A methionine on a loop of this archaeal glyoxalase sits amid the site we are studying, with a tryptophan and a proline nearby. Our 64-residue minibinder meets it with two helices and the loop between them. All structures and binding effects here come from computation, not measurement.

Target sequence: MKHPVYHSCVLLVEDVEKSKHFYNVVLGQKIVMDFGENLGFEGGLAIWNKDYALNLIFHENAKKLNVGTNNLEIYFETEDLDDLYERLVKENVTVIHPITEPPWGQRGFRIRDPDGHIVEFGEPMETTVRRLNMQGLSLEEIAKKSMMPMEFIKMALNKQ

Starting binder: SRLEEFLERQAQNVREFAENAERFRREGILAEDPQFALRALRYFMPFMREQLRKFIEEVRRGGQ

A model of the two together, with the target as the first chain:
Amino acid sequence: MKHPVYHSCVLLVEDVEKSKHFYNVVLGQKIVMDFGENLGFEGGLAIWNKDYALNLIFHENAKKLNVGTNNLEIYFETEDLDDLYERLVKENVTVIHPITEPPWGQRGFRIRDPDGHIVEFGEPMETTVRRLNMQGLSLEEIAKKSMMPMEFIKMALNKQ
Amino acid sequence: SRLEEFLERQAQNVREFAENAERFRREGILAEDPQFALRALRYFMPFMREQLRKFIEEVRRGGQ
């Protein structure tokens, strides 16, 4: 039996133009399909006007439903974590927590998108490795902290 | 053989990752944040795939 193949996750949003601006312009996500009230980004994320979506799916039962928040997390990675954080703060997005560094070293922060969905941004692991090395950690310390094997660490730092 | 050397290298990569993960389990880190384990795998698995891709390419070219 063939299993289903993942294609996309659709956020139901209040204001498509506001969400389009947030994901396309602020976060640089490339639009691959735009049907006005429904559009998709490269990588499988999509947004759909919540009223249109709920009415299509549930018909007369749509008005009984809330789309909700705090029940999913959307995760992005960026090499420019500090620049993105500063830009988002200047745009007055709701910050759930600022940039933090957990025990494994990969920094990240969380915000709410225009509809209150949780969005997390983290460093790519290669960026974390380079940053930790610049801070003076040995390759062994970085490998233990990041969980990555030594060969990964060496590759991220210049593959001598 | 080149295959045996490749497999030994990959076995070492797996041992290092597993040892770090077990240490994190003992220290309580993985119990507090199981999402980290999934993210670590999302870095480790593509790294392993790339090592395989490079090996296949090298064998096909005969090590020019």
């Amino acid at each position: 039996m063939k299993h289903p193949v993942y294609h996309s996750c659709v956020l139901l949003v209040e204001d498509v133009e506001k969400s389009k601006h947030f994901y396309n312009v602020v976060l640089g996500q490339k639009i691959v399909m735009d049907f006005g009230e429904n559009l998709g980004f490269e990588g499988g994320l999509a947004i759909w006007n919540k009223d249109y979506a709920l009415n299509l799916i549930f018909h007369e039962n749509a008005k009984k439903l809330n789309v909700g928040t705090n029940n999913l997390e959307i995760y992005f990675e960026t090499e420019d974590l500090d620049d993105l954080y500063e830009r988002l703060v200047k745009e007055n997005v709701t910050v759930i927590h600022p940039i933090t560094e957990p025990p494994w070293g990969q920094r990240g922060f969380r915000i709410r998108d225009p509809d209150g969905h949780i969005v997390e941004f983290g460093e790519p692991m290669e960026t974390t490795v380079r940053r930790l090395n610049m801070q003076g950690l040995s390759l062994e310390e970085i490998a233990k902290k990041s969980m990555m094997p030594m060969e990964f660490i060496k590759m991220a730092l210049n593959k001598q | 053989s080149r295959l045996e050397e490749f497999l030994e290298r990959q076995a070492q990569n797996v041992r290092e990752f597993a040892e770090n993960a077990e240490r994190f389990r003992r220290e309580g880190i993985l119990a507090e944040d199981p999402q980290f384990a999934l993210r670590a795998l999302r870095y480790f698995m593509p790294f392993m795939r790339e090592q395989l891709r490079k090996f296949i390419e090298e064998v096909r070219r005969g090590g020019q």

Each design is compared with the parent sequence, meaning the best so far. Substitutions are always in the binder, and residues numbered above 64 belong to the target.

Problem: Consider Tyr43Phe/Phe44Tyr. Does it raise, lower, or preserve predicted binding?

Solution: Lowers it, leaving no reliable pose. In the second helix, Tyr43 hydrogen-bonds to the target's Glu77 and Gln106, while Phe44 rests on Pro149. Phenylalanine lacks the hydroxyl for those bonds, and Tyr44 adds one at a nonpolar contact. Either could be responsible.

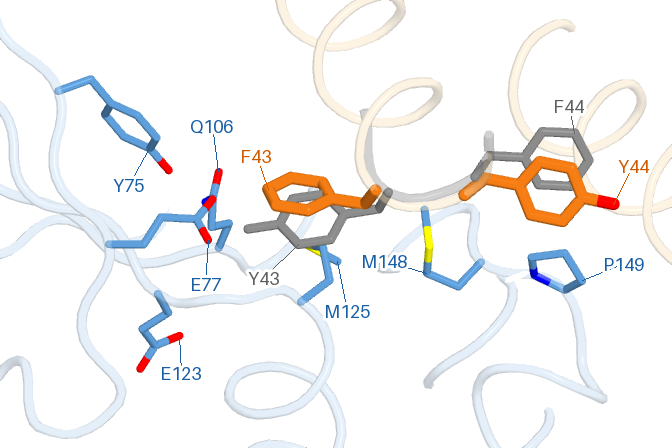
Tyr43Phe/Phe44Tyr near Glu77, Gln106 and Pro149, with old side chains gray, new ones orange and target residues blue. In every panel, a dashed line is a polar contact in that particular model; the discussion ignores those that don't recur across predictions.

Problem: Is Gln10Met/Ala18Ser an upgrade?

Solution: Yes, a predicted upgrade, and both are kept. Neither first-helix position had a steady target contact. Met10 now grazes Glu151, Ser18 makes no lasting contact, and the binder's Gln51 settles against Met155. These small changes do not clearly explain the gain.

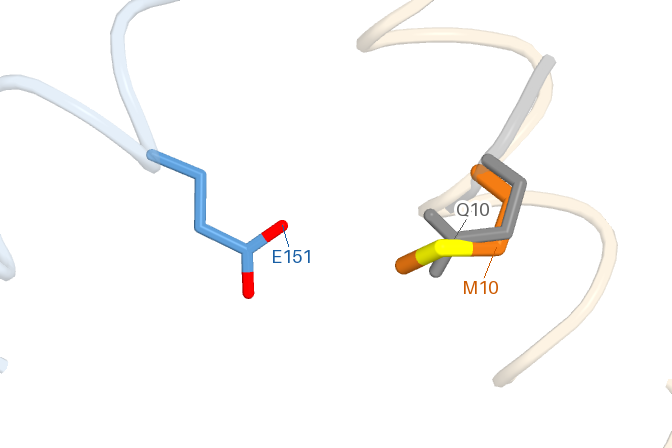
Gln10Met beside the target's Glu151.

Problem: How is binding affected by Glu32Leu?

Solution: Positively, in the model, so Leu32 joins the parent sequence. The loop glutamate had no stable partner, whereas leucine packs against Pro103, plausibly covering nonpolar surface. The binder's Arg39 also loses its close approach to the like-charged Arg110.

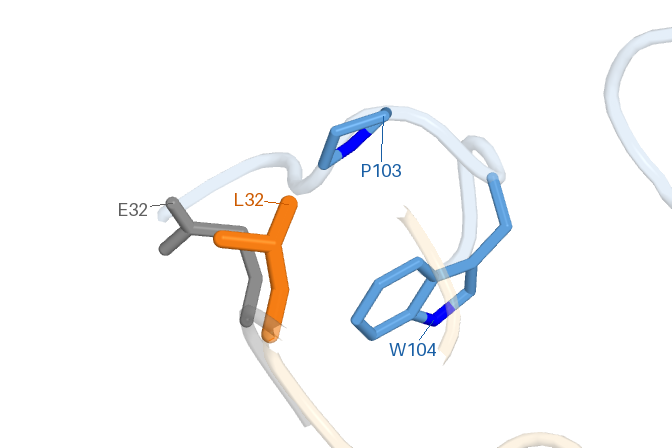
Glu32Leu with the target's Pro103 and Trp104.

Problem: What does Glu16Lys/Leu32Val do to binding?

Solution: It lowers predicted binding sharply, and no dependable pose emerges. Glu16, in the first helix, lies against Pro149 and hydrogen-bonds to the Met150 backbone. Lysine cannot accept such a bond, and the shorter valine may fall short of Pro103.

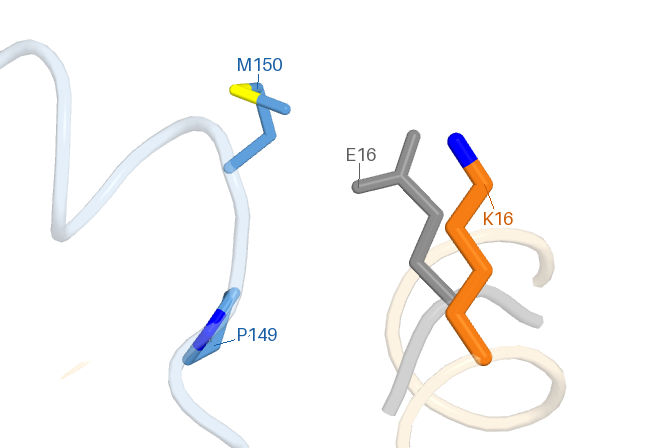
Glu16Lys with the target's Pro149 and Met150.

Problem: Is Phe44Tyr/Lys54Arg an upgrade?

Solution: No, a large predicted downgrade. Tyr44 stays on Pro149 and adds a hydrogen bond to the Met147 backbone, while position 54 still only brushes Met155. The binder's Arg42 gains a salt bridge to Glu77, but Asn13 loses Pro149 and Glu151, and Phe17 loses Met148. Accommodating the hydroxyl may displace the first helix.

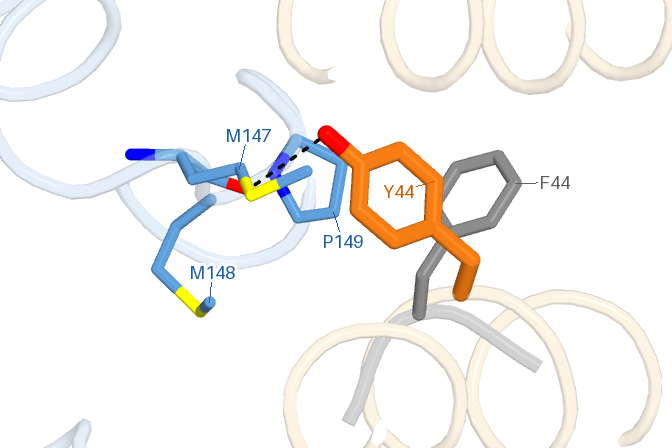
Phe44Tyr with the target's Met147, Met148 and Pro149.

Problem: How is binding affected by Leu32Asn/Phe36Met?

Solution: Negatively, by prediction. Asn32 gives up Pro103. Met36, in the second helix, keeps the phenylalanine's contacts with Trp104 and Met147 but loses Met125, and Arg39 again approaches Arg110. Thinner nonpolar packing is a likely cause.

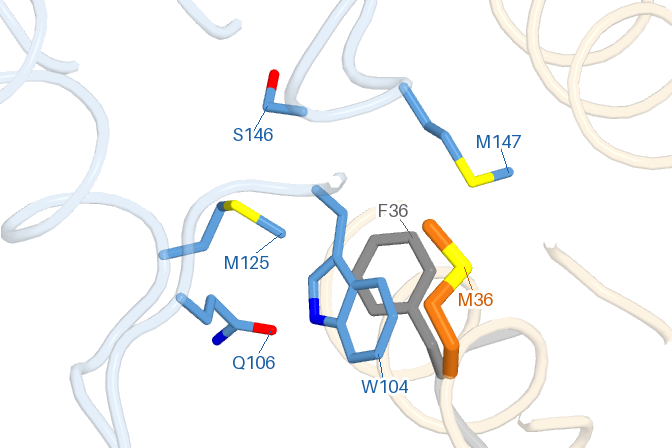
Phe36Met among the target's Trp104, Met125 and Met147.

Problem: Consider Tyr43Val/Phe47Asn. Does it raise, lower, or preserve predicted binding?

Solution: Lowers it greatly, with no convincing pose. Besides its hydrogen bonds, Tyr43 packs against Met125, Met148 and Phe152. One turn along, Phe47 covers Pro149, Glu151, Phe152 and Met155. A small valine and a polar asparagine probably cannot fill the space these rings leave.

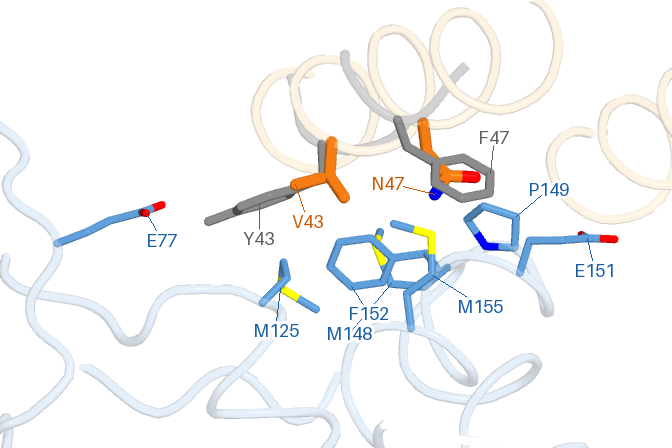
Tyr43Val/Phe47Asn near the target's Glu77, Met148, Phe152 and Met155.

Problem: Is Phe44Leu an upgrade?

Solution: No, a predicted downgrade. Leucine still touches Pro149, so the contacts alone do not explain it. Since this substitution comes by itself, we can infer that being hydrophobic is not enough here: phenylalanine's flat, wholly nonpolar ring may fit the proline better.

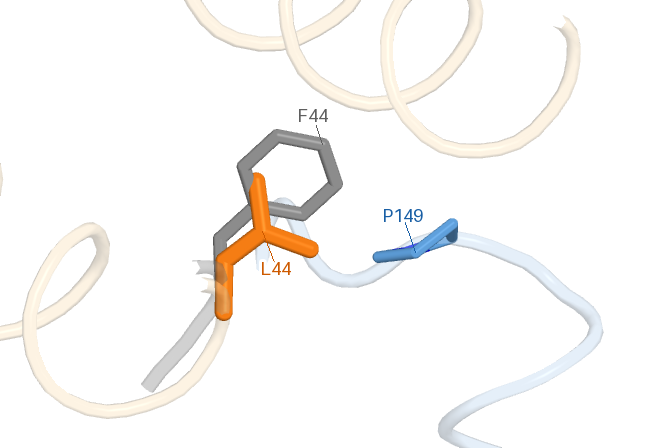
Phe44Leu against the target's Pro149.

Problem: How is binding affected by Glu16Tyr/Phe36His?

Solution: Very negatively, in the model, which finds no trustworthy pose. Tyrosine replaces the carboxylate that bonds to the Met150 backbone with a bulky ring. Histidine puts a smaller, more polar ring among Trp104, Met125 and Met147. Either change could unsettle the interface.

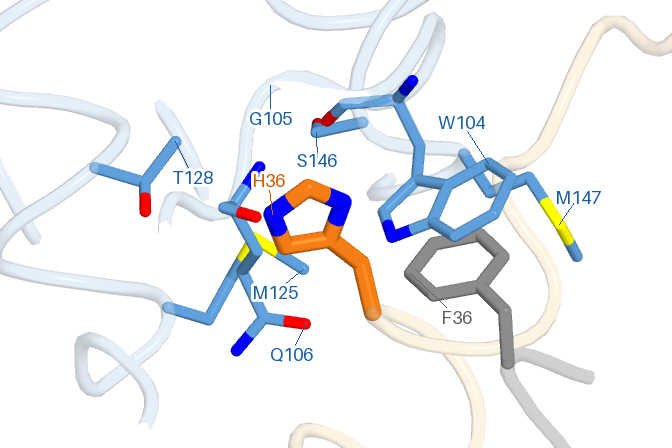
Phe36His, laid onto the parent sequence's pose, near the target's Trp104, Met125 and Met147.

Problem: What does Phe36Ile/Phe47Ile do to binding?

Solution: It lowers predicted binding steeply, and the pose becomes uncertain. Both positions stay hydrophobic, but branched isoleucine probably cannot match a ring's reach toward Trp104 from position 36, or toward Phe152 from position 47.

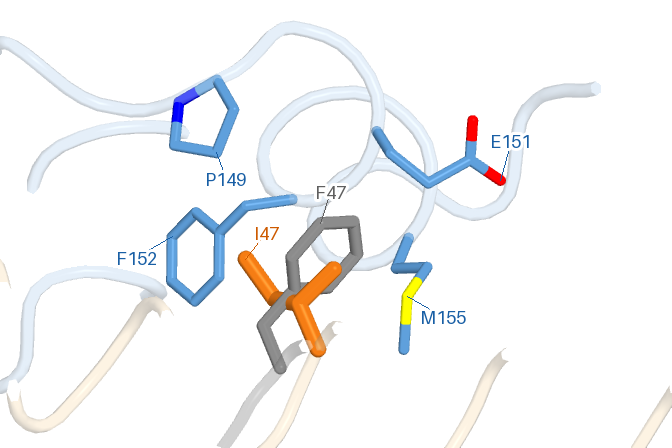
Phe47Ile with the target's Pro149, Glu151, Phe152 and Met155.

Problem: Is Asn20Phe/Phe47Met an upgrade?

Solution: No, a severe predicted downgrade, without a credible pose. Asn20, in the first helix, hydrogen-bonds to the backbone of Ala143 and Met147, which a phenylalanine side chain cannot do. Met47 is nonpolar but lacks the ring that lay against Phe152. We cannot apportion the loss.

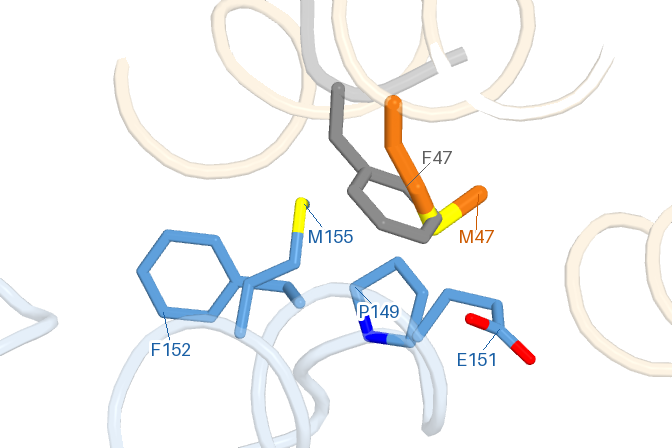
Phe47Met with the target's Pro149, Phe152 and Met155.

Problem: How is binding affected by Asn20Lys/Phe24Tyr?

Solution: Negatively, the model predicts. Lys20 keeps the backbone bond to Ala143 and trades that to Met147 for Ser146 and Met148. Tyr24 retains its packing on Trp104 and Met147 and bonds to the Lys145 backbone, while the binder's Arg23 stops packing against Lys144. The new bonds may not repay the cost of stripping water from these polar groups.

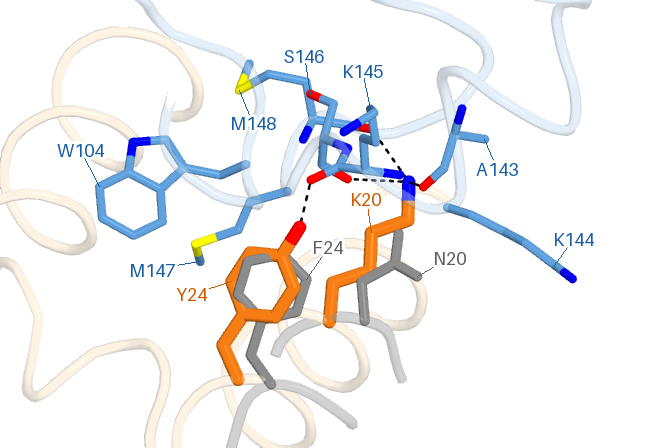
Asn20Lys/Phe24Tyr beside the target's Trp104 and Ala143 through Met148.

Problem: Consider Phe24Tyr/Phe44Glu. Does it raise, lower, or preserve predicted binding?

Solution: Lowers it drastically, leaving the pose unresolved. Phe24 packs against Trp104 and Met147, and Phe44 against Pro149. Tyr24 was compatible with a pose in the previous design, so suspicion falls more on Glu44, a charge where a nonpolar ring sat.

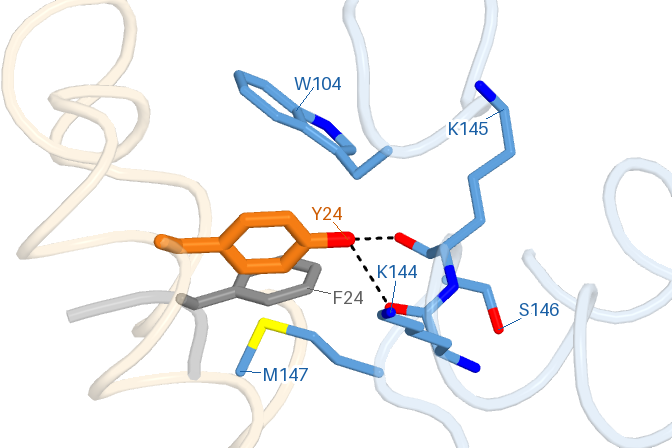
Phe24Tyr near the target's Trp104, Lys145 and Met147.

Problem: Is Arg23Asp/Ala40Arg an upgrade?

Solution: No, a major predicted downgrade. Asp23 loses arginine's packing and backbone bond at Lys144. Ala40 only skims Met147 and Met148, whereas Arg40 pushes in among the methionines and bonds to Gln106 and the Trp104 and Ser146 backbones. Meanwhile the binder's Phe24 loses Met147, Leu32 loses Pro103, and Phe36 loses Met125, suggesting that arginine crowds its neighbors away.

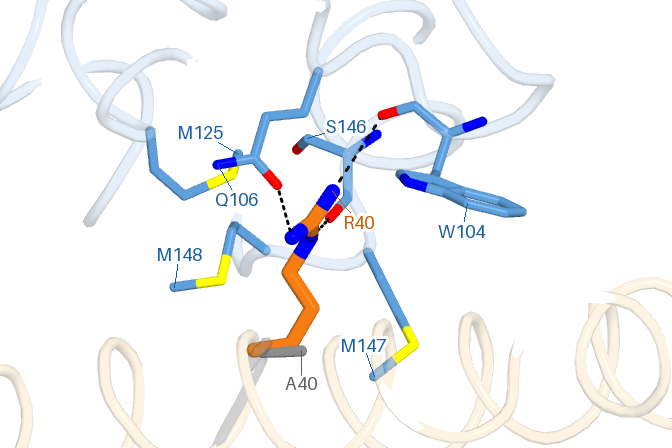
Ala40Arg among the target's Trp104, Gln106, Ser146 and Met147.

Problem: How is binding affected by Leu30Phe/Leu38Ile?

Solution: Positively, by prediction, and both carry forward. Leu30, in the loop, had no steady target contact, but phenylalanine reaches Met147. Position 38 stays clear of the target, and the binder's Tyr43 gains packing against Gln106. The ring on methionine is a plausible cause, though it is not tested alone.

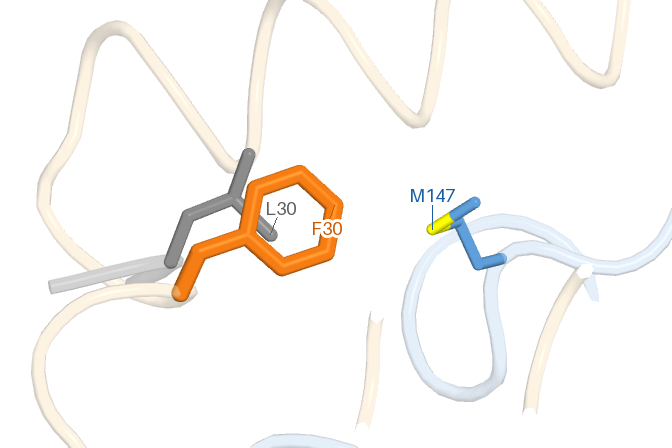
Leu30Phe beside the target's Met147.

Problem: What does Pro46Ala/Gly62Asn do to binding?

Solution: It raises predicted binding, and both are retained. Neither position holds a target contact before or after, so contacts offer no explanation. Both lie in the second helix, which proline and glycine tend to destabilize, so a steadier helix is a reasonable guess.

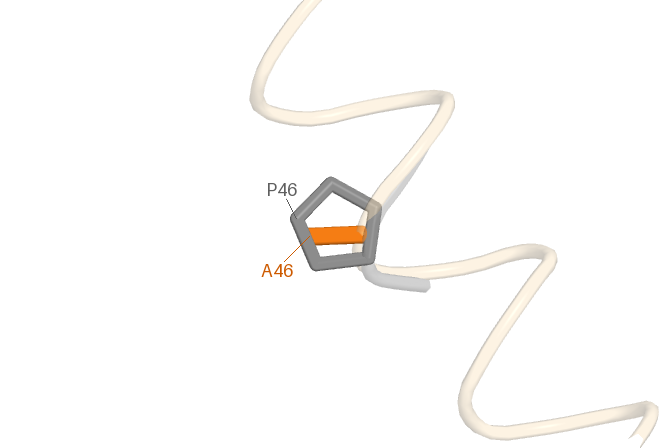
Pro46Ala, with no target residue close enough to be drawn.

The best design overall carries Gln10Met/Ala18Ser/Leu30Phe/Glu32Leu/Leu38Ile/Pro46Ala/Gly62Asn. It has a confidently modelled interface and is predicted to bind far better than the starting binder.

Final binder: SRLEEFLERMAQNVREFSENAERFRREGIFALDPQFAIRALRYFMAFMREQLRKFIEEVRRNGQ

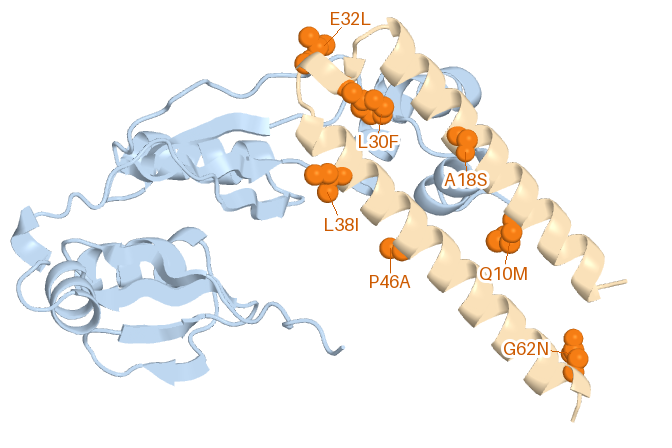
The final complex, with the target pale blue, the binder pale orange and side chains that differ from the start as orange spheres.

So what does this target want? The predictions favor aromatic cover over its nonpolar patch: the binder's Phe17, Phe24, Phe30 and Phe36 around Met147, Phe44 on Pro149, and Phe47 against Phe152 and Met155. They favor leucine at position 32, beside Pro103 and Trp104, and tyrosine at 43, which both packs and bonds to Glu77 and Gln106.

Around that core, they favor keeping Glu16, Asn20 and Arg23 for the target's backbone, and a small residue at 40. The salt bridges from Arg9 to Glu151 and Arg39 to Glu120 persist but go untested. Most substitutions come in pairs, so only the preferences at 32 and 44 are shown in isolation.

The predictions argue against shrinking the core rings or making them more polar, and against gaining hydrogen bonds at the expense of packing. They favor adding nonpolar contact from the binder's loop and, more tentatively, keeping proline and glycine out of its second helix.